Tuning a nanobody against KhpA

The target is the RNA-binding protein KhpA: MNLIQRDLSTVGFVEGSGMKDLIEIIAKALVDHPEEVNIREVEGEKTTVLELRVAKDDLGKVIGKQGKTARAMRTILNANATKLKKRAVLEIIE

The starting nanobody, numbered sequentially along its chain rather than by an antibody scheme, is: EVQLVESGGGVVQPGGSLRLSCVASRIDSGLSFMAWYRQTPGNQRDWLATILNEGLTVYADSVKGRFTVSRDNAKNTVYLQMNSLRPEDTALYYCRDLDDDYWGQGTLVTVSS

Co-folded model of the target and the binder:
């Protein structure tokens, strides 16, 4: 039965690097200083937190107008995290 | 306002290919994260792939290597090329504008011998 897989997202399964890699690729495509993109993954019991750091002048590029870009990234992230029985939180750090 | 119209669904044999199209109403350029989802009966819509306006693509593991998303900005169209189709790919396929959260009506793909 695939209910656990579909309800809680198991795509990307145990590789925390899967969610981290996903956000890293997207962020590097959006910014002017991809070499300054840094993602720290903090594993909790049922929540994974991804802390995204970018160059100061790139913050607007990952947040986007009215936060739309950040929201899109969070939507993609959560679609992957649900299959792992986890919540995923993206924090954009100044 | 964005309107999304999917097309290209149909019946195909296992191992076959289909190309889906999603035409967006033209408002502006360079704006949207566009995504493809699919839904089987009794299940939530599953994310399959996303394409950024810059052309970067990301895929769910379940379709990586078989499905390719692309876009033609001049036609305001996003495509989903589906190869090596399997019966479990049978679903209603949707495109979605992630920025403004609009969905298309869906196009049905049936993979059956």

Every structure and binding verdict here is computed, not measured.

Introduced together into the binder, Phe33 to Met and Asp100 to Tyr give a predicted affinity far below that of the starting design, our first incumbent. Phe33, in CDR1, rests against Ile26, Thr69, Ala72, Met73 and Ile76 on the target's helices, while Asp100, in CDR3, forms a salt bridge with target Lys68. The candidate gives up both a ring and a charge and cannot be placed reliably, so either replacement could be responsible.

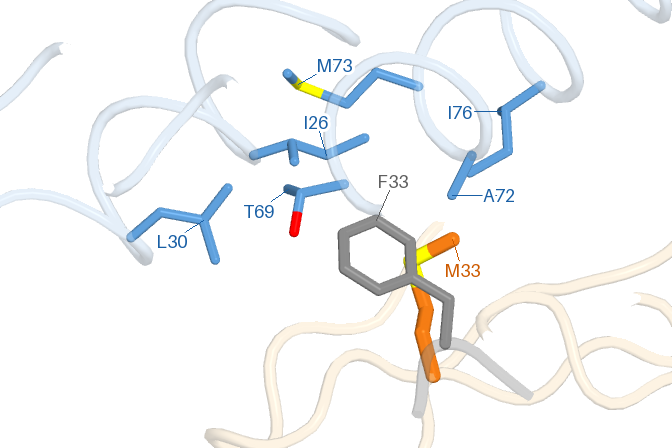
Phe33 to Met, laid onto the earlier pose beside target Ile26, Met73 and Ile76, with the old side chain gray, the new one orange and the target's residues blue. The close-ups each come from a single predicted structure, whose polar contacts are dashed; the text goes by what most predictions agree on, which may be fewer bonds.

Next comes Thr50 to Asp, and the computed verdict is strongly destabilizing for binding. This CDR2 threonine lies against target Ile76. The candidate has no dependable pose, but pressing a negative charge onto a hydrocarbon side chain would probably be costly.

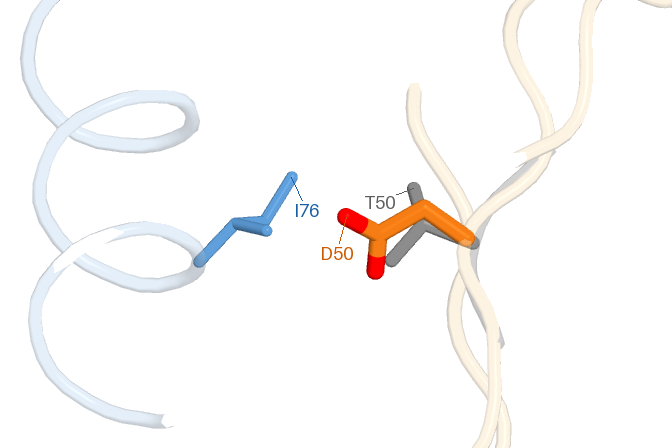
Thr50 to Asp, laid onto the earlier pose, with target Ile76.

Leu98 to Phe seems, in the prediction, to hurt binding badly. Leu98 reaches the same target Ile76 from CDR3, and with phenylalanine the model finds no convincing arrangement. Both residues are hydrophobic, so the likelier problem is the size and flatness of the ring.

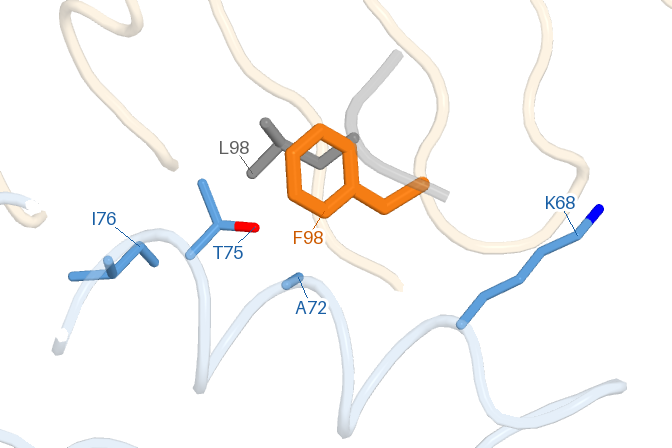
Leu98 to Phe, with target Lys68, Ala72, Thr75 and Ile76.

The model says that Thr50 to Ile with Leu52 to Phe weakens the interface. In the incumbent's CDR2, Thr50 meets target Ile76, and Leu52 just grazes target Ile26 and Leu30. Both replacements add bulk and might crowd the surface, but the pose is uncertain and their effects cannot be separated.

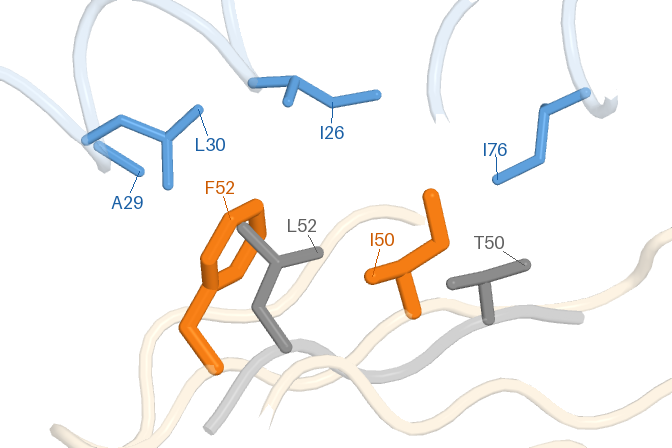
Leu52 to Phe and Thr50 to Ile, with target Ile26, Ala29, Leu30 and Ile76.

When Phe33 to Val and Leu56 to Arg are introduced, the modelled complex is much weaker, and no trustworthy pose emerges. Valine is probably too short to span the patch that Phe33 covers. Arginine brings a charge to a CDR2 position that sits on the target's nonpolar Ile25 and Ile26. Either could explain the loss.

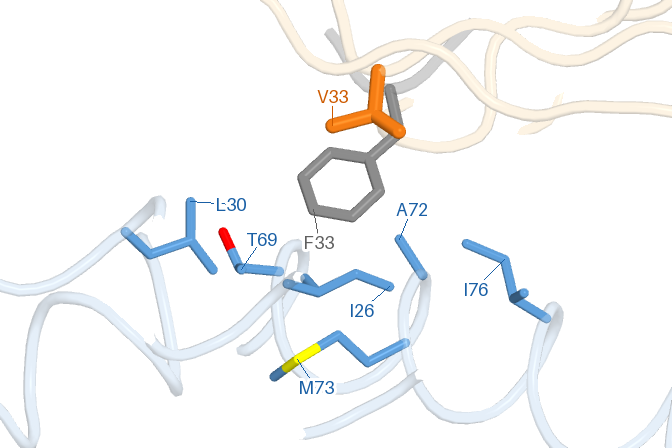
Phe33 to Val, laid onto the earlier pose, with target Ile26, Thr69, Ala72, Met73 and Ile76.

The candidate carrying Gly55 to Asn and Asp99 to Val is predicted to bind better. Position 55, in CDR2, has no consistent target contact before or after. In CDR3, Val99 keeps the backbone hydrogen bond that Asp99 made to target Arg71 and also leans on Lys68, whose long hydrocarbon stem can suit a nonpolar neighbor.

The pose moves as well. Binder Leu52 takes over from Phe33 against target Ile26, and binder Asn53 gains a hydrogen bond to the backbone of target Ala29. Neither replacement can claim the gain alone, and both pass into the new incumbent.

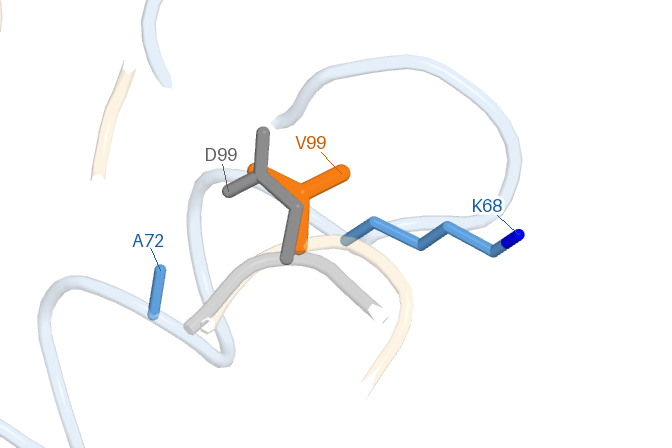
Asp99 to Val, with target Lys68 and Ala72.

Introducing Leu56 to Ile lowers the predicted affinity. The incumbent's leucine lies across target Ile25, Ile26 and Ala29, whereas isoleucine holds only Ala29. Binder Phe33 regains Ile26, but the hydrogen bond from Asn53 disappears. Moving the side chain's branch closer to the backbone apparently spoils the fit, even with the same atoms.

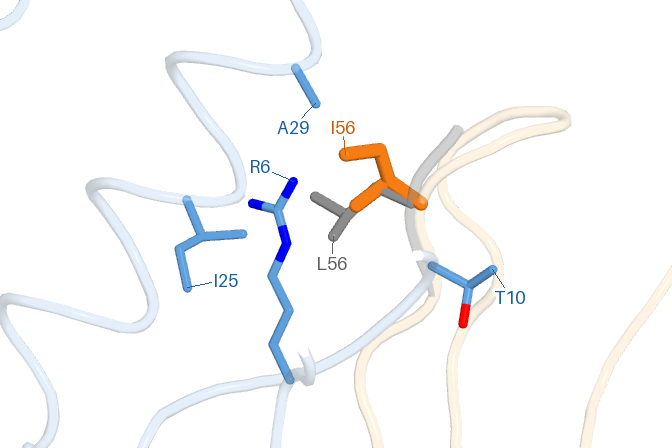
Leu56 to Ile, with the old binder laid onto the new pose and target Arg6, Thr10, Ile25 and Ala29.

Asp100 to Tyr, now on its own, is computed to be severely destabilizing for binding. Tyrosine cannot form the salt bridge with target Lys68, and the model no longer settles on a pose. This replacement may have been enough to sink the first candidate too, which leaves Met33 unjudged.

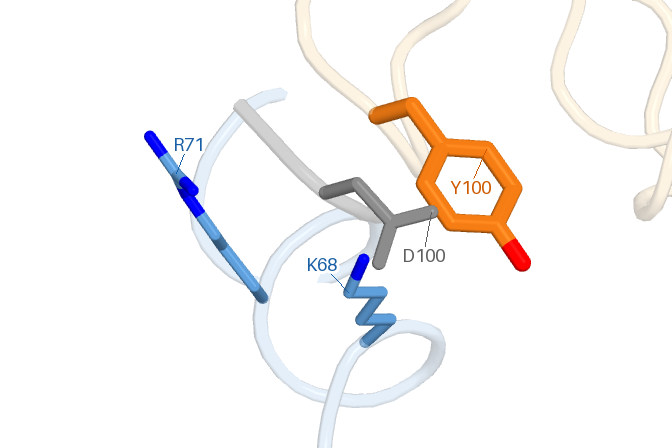
Asp100 to Tyr, with target Lys68 and Arg71.

Val58 to Leu seems to help binding in the model. From CDR2, valine reaches only target Leu22. In a shifted pose, leucine keeps that contact and extends to Ile26 and Ile76, so its extra length plausibly fills hydrophobic space between the helices. The candidate becomes the incumbent.

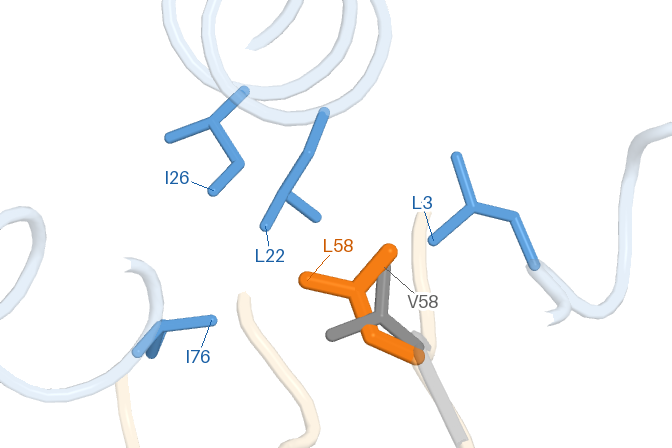
Val58 to Leu, with the old binder laid onto the new pose and target Leu3, Leu22, Ile26 and Ile76.

According to the model, Val99 to Gln weakens the interface. Glutamine still rests on target Lys68, but the pose changes and the backbone hydrogen bond to Arg71 gives way to a hydrogen bond with Thr69. Aspartate and valine both supported the Arg71 bond, and trading it away appears to be a poor bargain.

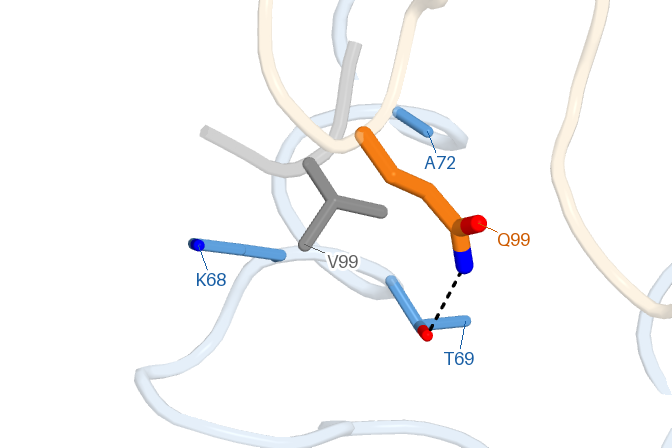
Val99 to Gln, with target Lys68, Thr69 and Ala72.

With Leu98 to Glu in place, the predicted complex is far weaker. Leucine covers target Ala72 and Ile76, while glutamate meets Ala72 and Thr75. Binder Leu58 also loses its hold on Leu22 and Ile76. A charge probably sits poorly on this nonpolar patch, and the earlier phenylalanine result suggests that the position needs leucine's shape as well as its chemistry.

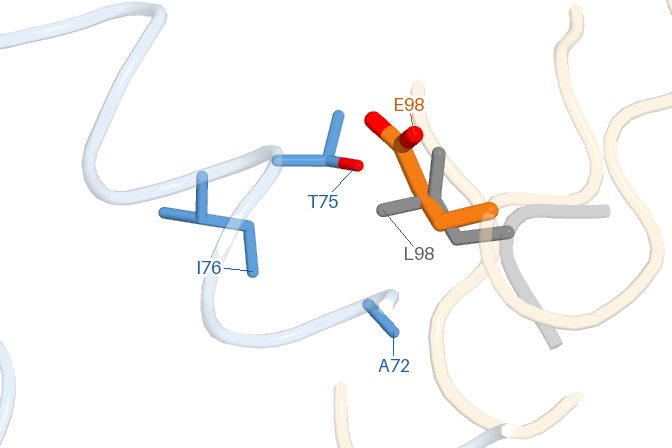
Leu98 to Glu, with target Ala72, Thr75 and Ile76.

The Leu52 to Val candidate is expected to bind the target better. Leucine was lying against target Ile26, yet valine only brushes Leu30, so its own contacts do not explain the gain. Perhaps a smaller side chain gives its neighbors room to settle. Val52 joins the incumbent.

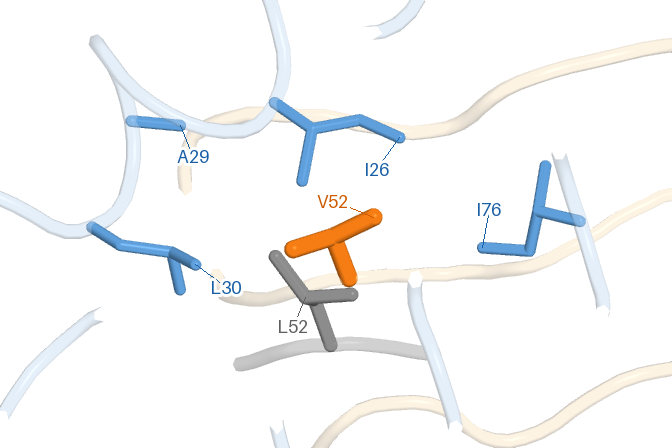
Leu52 to Val, with target Ile26, Ala29, Leu30 and Ile76.

Put into this binder, Asp100 to Thr gives a reduced predicted affinity. The salt bridge to target Lys68 goes, leaving just a glancing contact with Arg71. Another salt bridge, from the binder's framework Asp46 to target Lys83, is lost too. Since both a small and a large neutral residue fall short here, the negative charge is probably what matters.

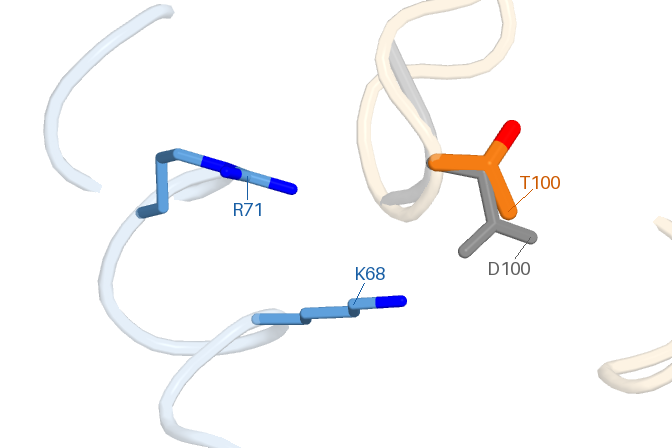
Asp100 to Thr, with target Lys68 and Arg71.

For Thr57 to Arg with Tyr59 to Lys, the computed verdict is destabilizing for binding. In the incumbent's CDR2, Thr57 has no regular partner and Tyr59 skims target Phe13. The pose shifts, with Arg57 brushing target Gln5, Arg6 and Asp7, and Lys59 resting on Asp7. These contacts near the target's N-terminus offer no clear reason for the decline, nor do they single out either replacement.

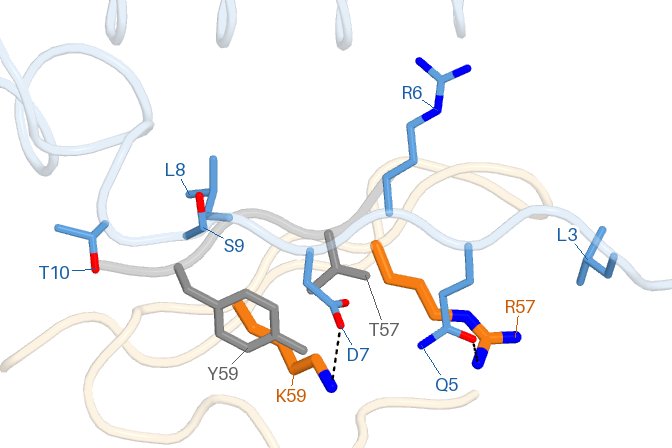
Tyr59 to Lys and Thr57 to Arg, with target Gln5, Arg6 and Asp7 among the surrounding residues.

Leu56 to Tyr appears to do heavy damage to modelled binding. Leucine fits along target Ile25, Ile26 and Ala29, but the tyrosine candidate has no reliable pose. Taken with the isoleucine result, this points to a site that is particular about shape.

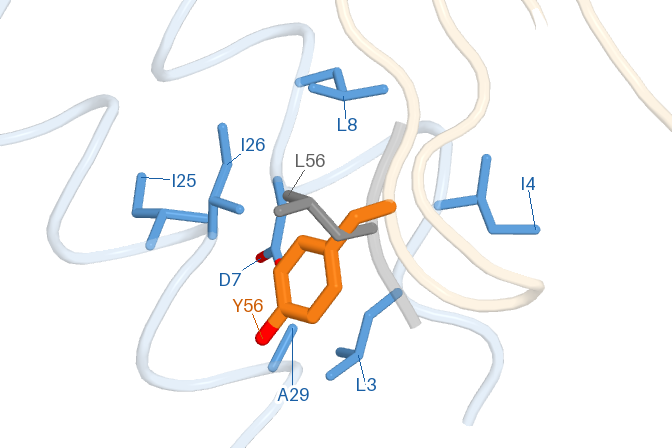
Leu56 to Tyr, with target Ile25, Ile26, Ala29 and nearby N-terminal residues.

The model says that Asn55 to Met with Asp101 to Pro greatly weakens the interface. Asn55 only grazes target Ser9, while Met55 makes a backbone-to-backbone hydrogen bond with target Ile4. In CDR3, Pro101 drops the light touch that Asp101 had on target Arg71, and the Asp46 bridge to target Lys83 also vanishes. Proline restricts the backbone and might distort the loop, though the methionine could equally be at fault.

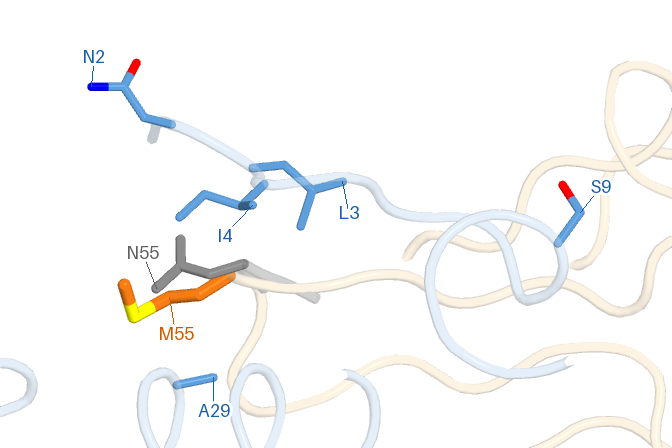
Asn55 to Met, with target Asn2, Leu3, Ile4, Ser9 and Ala29.

When Asp101 to Tyr is introduced, the complex is predicted to be weaker. Tyrosine lies against target Arg71, which aspartate scarcely reached, and the pose shifts. The added contact does not account for the result. One possibility is that a negative charge near this basic stretch is useful even without a direct salt bridge.

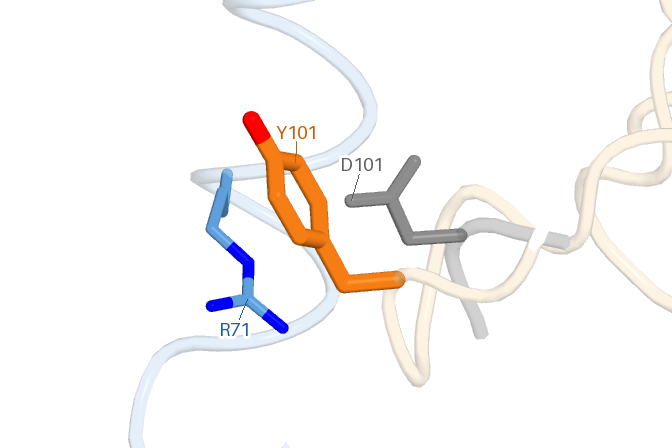
Asp101 to Tyr, with target Arg71.

The candidate with Leu56 to Gln and Tyr59 to Leu binds worse in the prediction. Gln56 keeps target Ile25 and Ala29 but lets go of Ile26, instead meeting Leu8 and hydrogen bonding to its backbone. Position 59 swaps a faint contact with target Phe13 for faint ones with Ser9 and Thr10.

In the altered pose, binder Trp47 gains a backbone hydrogen bond to target Lys83, Val52 reaches Ile26 and Leu98 reaches Thr75, while Asp46 loses its salt bridge to Lys83. The new contacts evidently do not repay what is lost, and the blame cannot be pinned on one replacement.

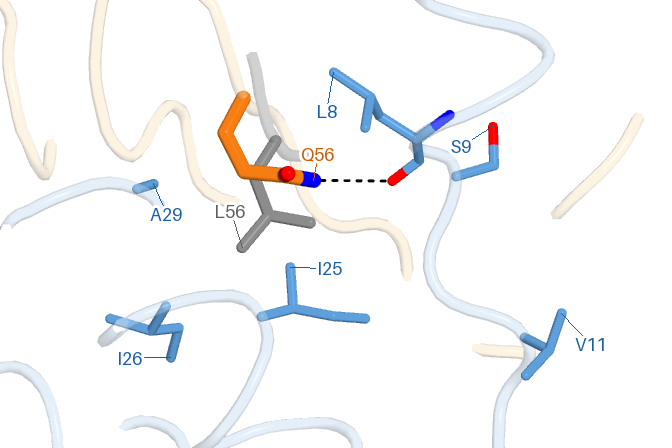
Leu56 to Gln, with target Leu8, Ile25, Ile26 and Ala29 among its neighbors.

The best design overall is the incumbent carrying Leu52 to Val, Gly55 to Asn, Val58 to Leu and Asp99 to Val. Its interface is modelled with confidence, and it is predicted to bind far better than the starting nanobody.

Its sequence is: EVQLVESGGGVVQPGGSLRLSCVASRIDSGLSFMAWYRQTPGNQRDWLATIVNENLTLYADSVKGRFTVSRDNAKNTVYLQMNSLRPEDTALYYCRDLVDDYWGQGTLVTVSS

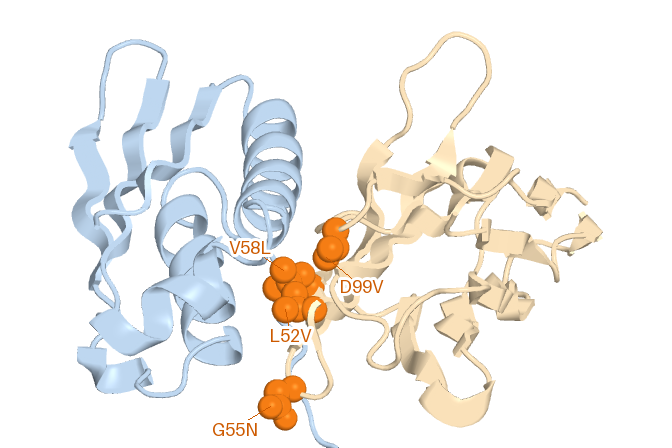
The whole final complex, with the target pale blue, the binder pale orange and the side chains that differ from the start shown as orange spheres.

What the predictions favor against KhpA is a closely fitted hydrophobic center on the target's helices. Binder Phe33 spans Ile26, Leu30, Thr69, Ala72, Met73 and Ile76, although it was never replaced alone. Leucine suits binder position 56 against Ile25, Ile26 and Ala29, position 58 against Leu22, Ile26 and Ile76, and position 98 against Ala72 and Ile76. The binder's Thr50 on Ile76 and framework Trp47 on Ala79 complete the patch, and position 52 does better with valine than with leucine.

Around that center, the models favor acidic partners for the target's lysines, with Asp100 facing Lys68 and Asp46 facing Lys83. The best design also has Val99 resting on target Lys68 while keeping its backbone hydrogen bond to Arg71, and Asn53 bonding to the backbone of target Ala29.

The predictions argue against acidic residues at binder positions 50 and 98, aromatic rings at 56 and 98, isoleucine at 56, glutamine at 99, and giving up the aspartates at 100 and 101. They also give little reason to chase contacts with the target's N-terminal stretch, since the candidates that gained them fared worse than their incumbent.